The starting design, a 125-residue nanobody, sat against a mostly helical surface of tbc-8, a Rab GTPase-activating protein from Caenorhabditis elegans.

Target sequence: INTKEVRRMAWPYLLGLFEWNESPESRLEQFTSQYWQDIEEWRVLEAEVRRRDEEAFRAARARKAASPVREESCDVFEDPNEPTCSQHYDRENLITLFRANLHRIDKDVERCDRNLMFFSNKDNLESLRRVMYTYVRRNLEEGYTQGMCDLLAPLLVTFEDEALTLECFSLLMLRQRGKFPQRPGMSKCLLNLRSLIQVVDPQIYALISDIDYAQALSFAFRWFLLDFKRELSYECTYKVWEVIWAAQ

Starting binder: EVQLVESGGRLVRTGGSLRLSCAASGFRFDWNAMGWFRQAPGKEREVVAAESFSGDSTWYADSVKGRFTISRDNAKNTVYLQMNSLKPEDTAVYYCARDESWGLDFSTPSAYDYWGQGTQVTVSS

Computed backbone of the complex, before any changes:
């Protein structure tokens, strides 16, 4: 049995998707069924996003055809959309939020781990995109943050199952949310690193003590945000992640 | 790795026609607006034509309107520039480029994130 097959079996338990005494077969079917239902729902939204992108191009073309007659640098301000009813307002907000998130996801997926053979195959990049879209649709309040694809990619490579990947990624993201903006977890990690530097190398500590710790330790931000994923090979990343997950 | 590779540039006489091709790879071609730019010696790079994500909407600089046609083939991941009634002032290196502004600013070079190497078009009198 190769290590990848062992990981496929163990990681859902390490991440807490299944209890160690659990046999997961019916839940796996449910995850797959729900995943494809979620895809059908956001495909409708994606089509609307594509129409909005086309409209944006046409609006820009119309502005250019109307002449570059220089107005003041300030645009004419229009009122925000007024809600006409709860459902109409919610749909417009939903499409607007989803559009912004899809644009961010598309850029990151395009660049994710392109040196890895798995992602030289376009079908696997599309799998990554589908899982990320589905996650973000379920979690629009959180939205997409740069780096989420870096956390998702090793799960997809290991599982090669989009529905299982989504469920495990959702649990991983619960652990990681404290490290994103507006949460104290990243500050805690950086402050702990500074304290470690103070103990290990007081001369380096003295050099950085006059500088704001977030600026001085910015080189480590990516280490903690992505649990060293960008710093290590996939094989080493897997070992580090397994230690982190088991320690909880 | 996003790649854009132009081809088809050559020497033609005034009044002639030429079709440029740009083969794209490494990205979702059908979800990206594309543009053609040109740069004559000693001049700034300027937009010649742009097309929307589907290719249904197009825009042309006044200097080429009616003579040039941008089009795309999503099955081949290729954008084209058909150039008719060529004039000596059309002499330039022609570049295809991928829009990163999501259609909002298709006429400015800074709105494009990937560029081809360019193909030389020379129109003789």
């Amino acid at each position: 049995i190769n290590t990848k097959e062992v990981r496929r079996m163990a990681w859902p338990y390490l991440l807490g998707l299944f209890e160690w005494n659990e046999s997961p077969e019916s839940r796996l079917e449910q995850f797959t069924s729900q995943y494809w239902q979620d895809i059908e729902e956001w495909r409708v939204l994606e089509a609307e996003v594509r129409r909005r992108d086309e409209e944006a191009f046409r609006a820009a073309r119309a502005r250019k055809a109307a002449s570059p007659v220089r107005e003041e640098s300030c645009d004419v301000f229009e009122d925000p959309n007024e809600p006409t009813c709860s459902q109409h307002y919610d749909r417009e907000n939903l499409i607007t939020l989803f559009r912004a998130n899809l644009h961010r996801i598309d850029k990151d997926v395009e660049r994710c781990d392109r040196n890895l053979m798995f992602f030289s195959n376009k079908d696997n990049l599309e799998s990554l995109r589908r899982v990320m879209y589905t996650y973000v649709r379920r979690n629009l309040e959180e939205g997409y943050t740069q780096g989420m694809c870096d956390l998702l990619a090793p799960l997809l490579v290991t599982f090669e199952d989009e529905a299982l990947t989504l469920e495990c990624f959702s649990l991983l993201m619960l652990r990681q949310r404290g490290k994103f903006p507006q949460r104290p977890g990243m500050s805690k990690c950086l402050l702990n690193l500074r304290s470690l530097i103070q103990v290990v190398d007081p001369q380096i500590y003295a050099l950085i003590s006059d500088i704001d710790y977030a600026q001085a330790l910015s080189f480590a931000f990516r280490w903690f945000l992505l649990d060293f994923k960008r710093e290590l090979s996939y094989e080493c990343t897997y070992k580090v992640w397994e230690v982190i997950w088991a320690a909880q | 790795e996003v790649q854009l590779v132009e081809s088809g540039g050559r020497l033609v006489r005034t009044g002639g026609s030429l079709r440029l091709s740009c083969a794209a790879s490494g990205f979702r071609f059908d979800w990206n607006a594309m543009g053609w730019f040109r740069q004559a010696p000693g001049k700034e790079r300027e937009v010649v034509a742009a097309e929307s994500f589907s290719g249904d909407s197009t825009w042309y600089a006044d200097s080429v309107k009616g003579r040039f046609t941008i089009s795309r083939d999503n099955a081949k991941n290729t954008v084209y520039l058909q150039m008719n009634s060529l004039k000596p002032e059309d002499t330039a290196v022609y570049y295809c480029a991928r829009d990163e502004s999501w259609g909002l600013d298709f006429s400015t070079p800074s709105a494009y994130d990937y560029w081809g190497q360019g193909t030389q078009v020379t129109v003789s009198s």

The binder's CDR1 loop laid W31 against target E46 and R50, CDR2 gathered around target E54 and F57, and CDR3 formed salt bridges with target K107 and E110. Numbering runs sequentially along each chain, not by an antibody scheme. All structures and binding outcomes here were computed, with nothing measured in the lab. Each variant was built on the best design so far, the incumbent.

## F53W

Carrying F53W, the binder was predicted to bind more strongly than the starting design, and it became the incumbent. In CDR2, phenylalanine had rested against target D53 and E54. Tryptophan lay against R50 and D53 and hydrogen-bonded to the R50 backbone, while binder S57 gained hydrogen bonds to E54. A larger ring with its own hydrogen-bond donor probably suited this polar patch.

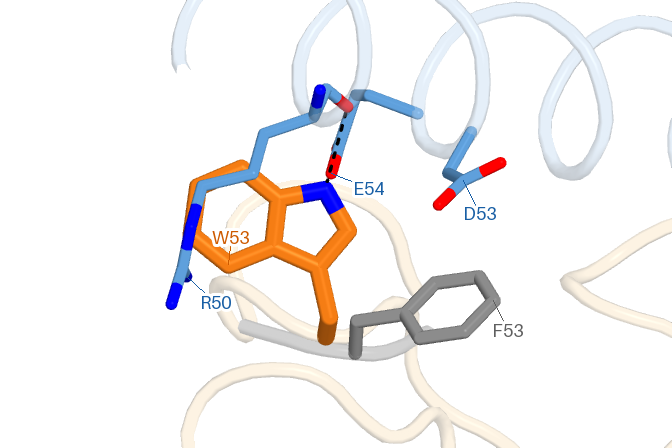
F53W beside target R50, D53 and E54, with the old side chain gray, the new one orange and target residues blue. The close-ups each come from a single predicted structure, whose polar contacts are dashed; the text counts only contacts that most of the models share.

## W31Q

Consider W31Q. Predicted affinity fell far below the incumbent's. Tryptophan had covered target E46 and R50, and with glutamine the binder could not be placed reliably. The long stems of those charged side chains may need a broad ring to lean on.

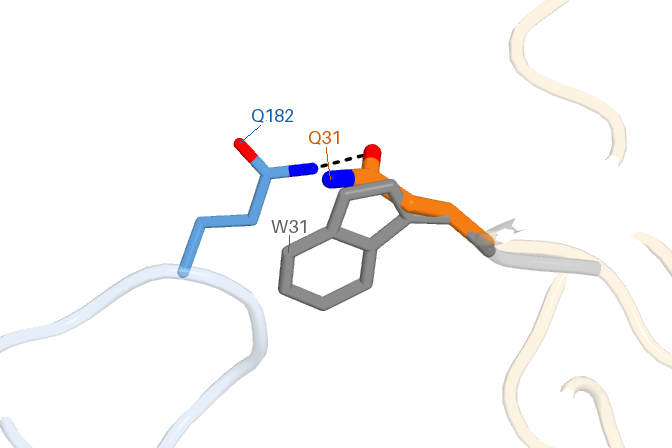
W31Q with target Q182, the old binder overlaid on the new pose.

## S54N

The S54N variant looked like a far worse binder in the prediction. This CDR2 serine had hydrogen-bonded to target E54, and asparagine left the binder's placement uncertain. Asparagine can also donate hydrogen bonds, so the trouble may have been size or geometry.

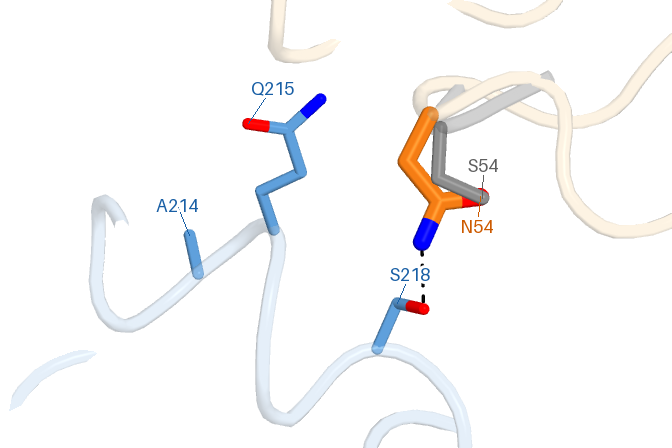
S54N with target A214, Q215 and S218, the old binder overlaid on the new pose.

## W102H

The computed outcome for W102H was a gain, and the mutation was kept. In CDR3, tryptophan had simply pressed against target H103. Histidine preserved that contact and added a hydrogen bond to it, suggesting that a compact polar ring fitted better.

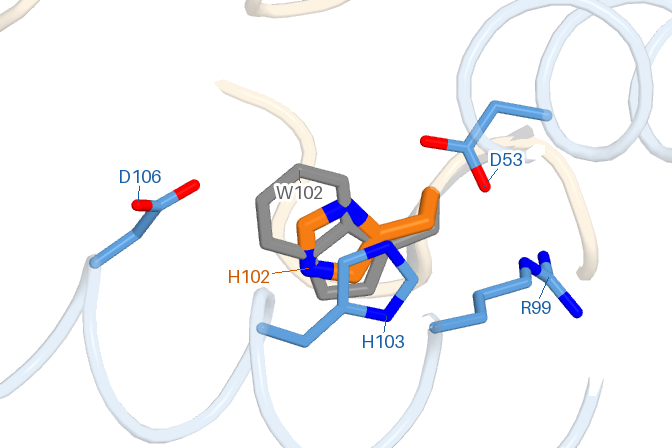
W102H among target D53, R99, H103 and D106.

## E51V+H102L

When the binder carried E51V+H102L, its predicted affinity fell, so the incumbent stayed. Position 51 in CDR2 only grazed target F57, before and after. Leucine at 102 touched target R99 and H103 and made a backbone hydrogen bond to R99, but lost the bond to H103. That loss may have mattered, though neither mutation was tested alone.

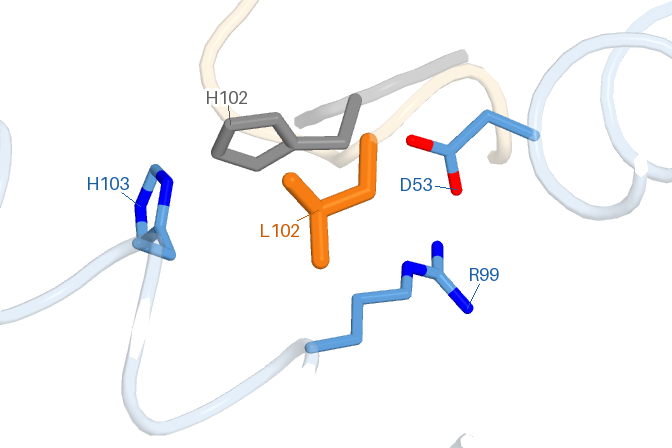
H102L beside target D53, R99 and H103.

## E51I+S107Y

Here's the takeaway for E51I+S107Y: modelled binding held about steady, and the pair was set aside. Isoleucine still hardly reached target F57. In CDR3, tyrosine kept serine's contact with target K64 and added A60, but binder F106 lost its hold on K64, perhaps an even trade.

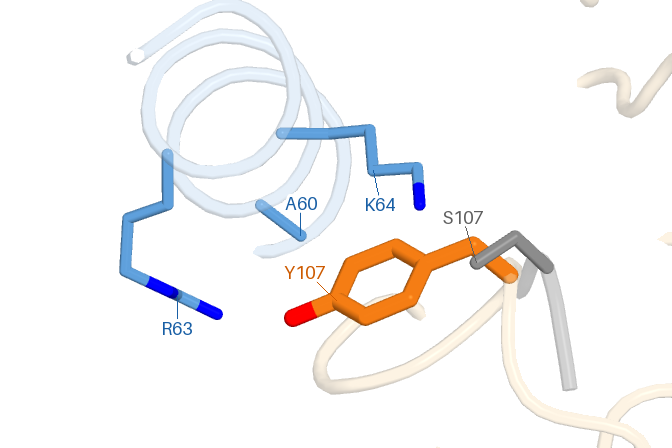
S107Y near target A60, R63 and K64.

## E51I+T58W

Carrying E51I+T58W, the binder formed a slightly stronger predicted interaction, and both CDR2 mutations went forward. Their own contacts did not explain it: position 51 still brushed target F57, and position 58 kept its backbone hydrogen bond to target R61. Binder R28 and D30 gained salt bridges to target D106 and R50, respectively, but both bridges had also appeared with E51I+S107Y, without a net benefit.

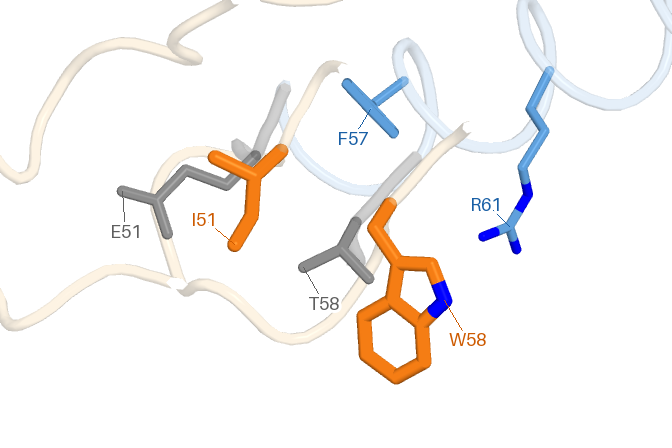
E51I+T58W with target F57 and R61.

## G26H

Consider G26H. Expected affinity was essentially unchanged, and glycine stayed. This CDR1 position skimmed target E110 as glycine and R114 as histidine, apparently too peripheral for the added ring to matter.

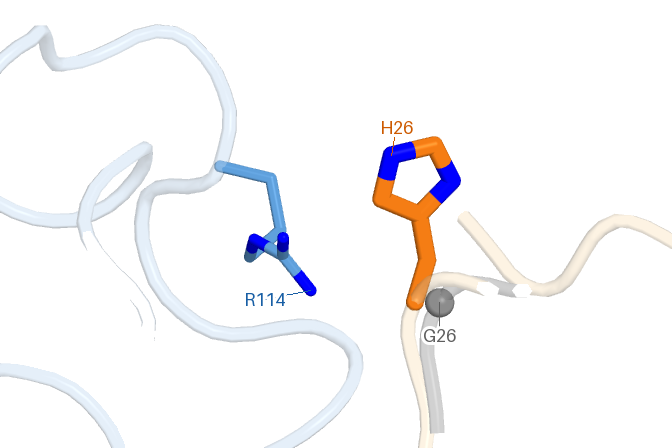
G26H beside target R114.

## L104D

The L104D variant looked neither better nor worse in the prediction and was not kept. In CDR3, leucine had leaned on target A56 and made a backbone hydrogen bond to R63. Aspartate kept that bond and exchanged the A56 contact for a salt bridge with target R99, changes that may have cancelled out.

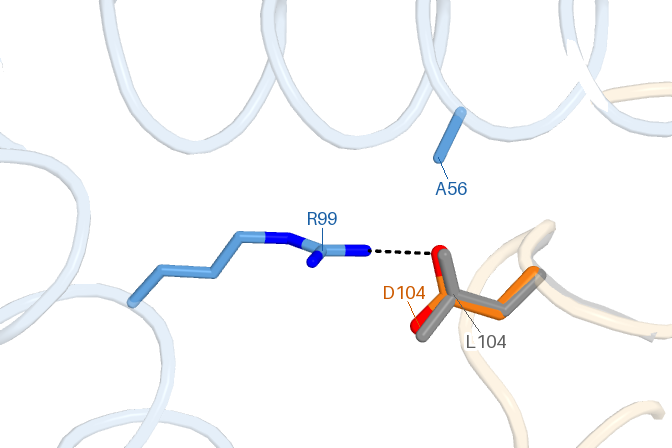
L104D with target A56 and R99.

## L104Q

The computed outcome for L104Q was a wash, leaving leucine in place. Glutamine also held the backbone bond to target R63, but touched F77 instead of A56. As with aspartate, binder H102 lost contact with target D53.

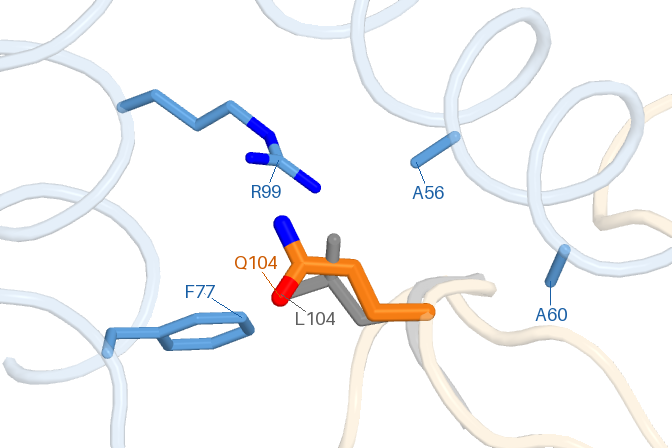
L104Q among target A56, A60, F77 and R99.

## L104E

When the binder carried L104E, its predicted affinity rose slightly, making it the incumbent. Glutamate formed the salt bridge with target R99 while retaining both the A56 contact and the R63 bond. One methylene longer than aspartate, and charged unlike glutamine, it seemed able to pair with arginine without giving up packing.

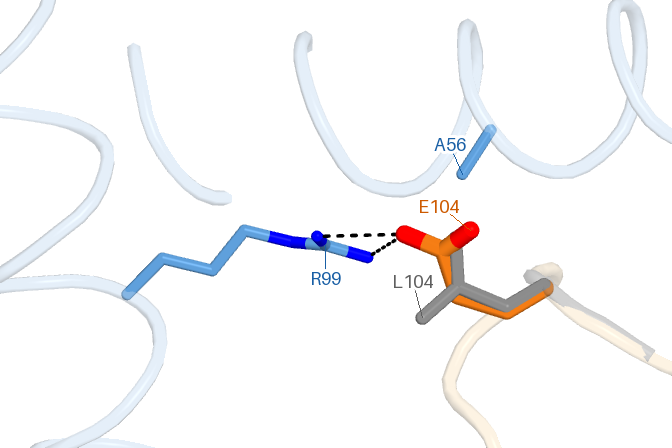
L104E with target A56 and R99.

## W53D

Here's the takeaway for W53D: modelled binding deteriorated, and tryptophan stayed. Aspartate made a salt bridge with target R50, but gave up the ring's packing and the hydrogen bond to the R50 backbone. It also put negative charge beside target D53 and E54, where repulsion probably added to the cost.

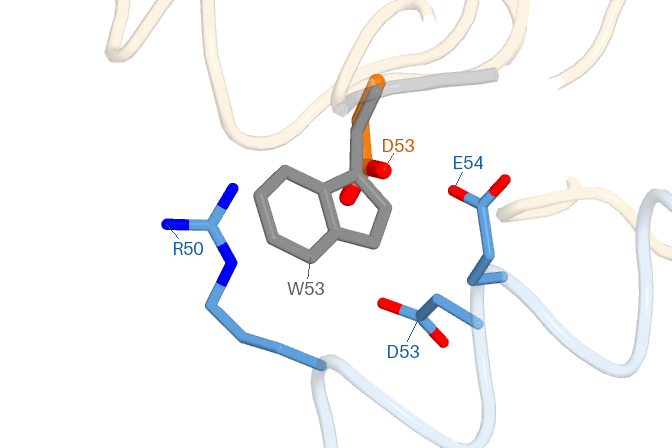
Binder W53D beside target R50, D53 and E54.

## S52Y

Carrying S52Y, the binder was predicted to bind far more weakly than the incumbent. This CDR2 serine had hydrogen-bonded to target E54 and touched F57. Tyrosine bonded to the backbone of R50 and E54 and pressed against D53, E54 and F57. Its bulk may have disturbed the wider fit, since binder R28 lost its links to target D106 and Y133.

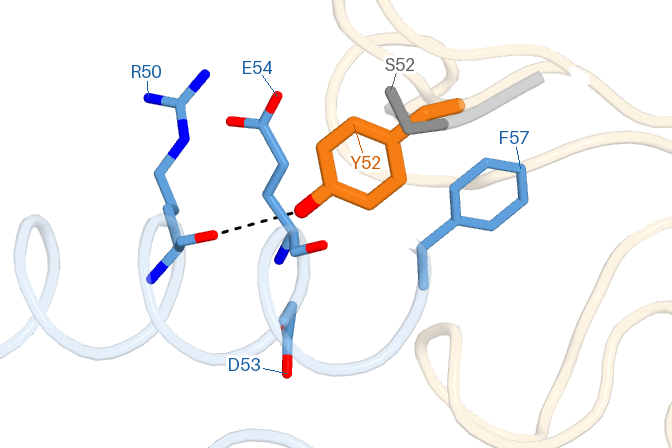
S52Y among target R50, D53, E54 and F57.

## F27S

Consider F27S. Relative to the incumbent, expected affinity was lowered. Both residues touched target E110, but with serine, neighbouring binder R28 lost its salt bridge to target D106 and its packing against R129. The phenyl ring may have helped hold CDR1 in position.

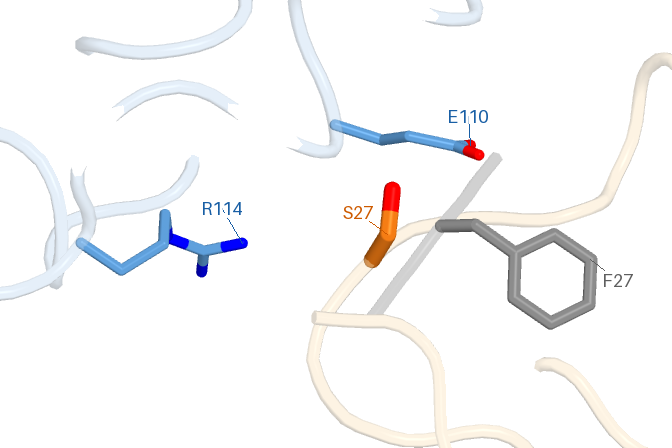
F27S with target E110 and R114.

## The overall picture

The best design combined E51I+F53W+T58W+W102H+L104E. It was predicted to bind far better than the start, with a confidently modelled interface.

Final binder: EVQLVESGGRLVRTGGSLRLSCAASGFRFDWNAMGWFRQAPGKEREVVAAISWSGDSWWYADSVKGRFTISRDNAKNTVYLQMNSLKPEDTAVYYCARDESHGEDFSTPSAYDYWGQGTQVTVSS

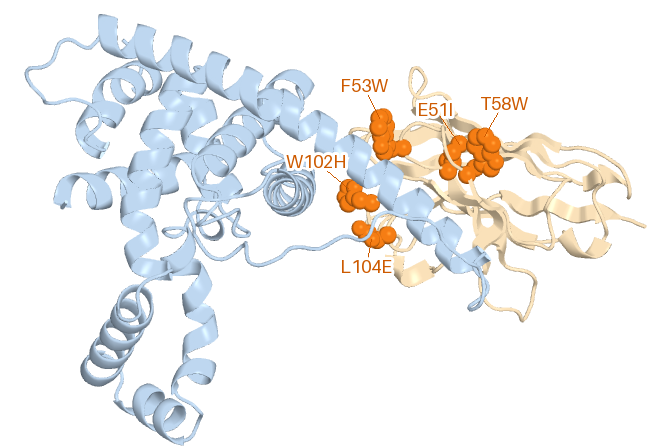
The final complex, with the target pale blue, the binder pale orange and side chains that differ from the start as orange spheres.

The predictions favored large aromatics at binder positions 31 and 53, both against target R50, and phenylalanine at 27 beside target E110. Near target E54, they favored small hydrogen-bonding serines at 52 and 54. In CDR3, they preferred histidine at 102 against target H103 and, slightly, glutamate at 104, spanning target A56 and R99. Binder I51 and W58 brought a small, unexplained benefit as a pair.

Other parts of the interface were never varied: binder W59 and F106 lay along the target helix bearing R61 and K64, while binder R28, D30, R98 and E100 supplied salt bridges.

The predictions argued against replacing the rings at 27 and 31 with smaller polar groups, enlarging the serines at 52 and 54, or placing an acid at 53 beside the target's own acids. They tended to favor side chains that added a polar bond while keeping their packing.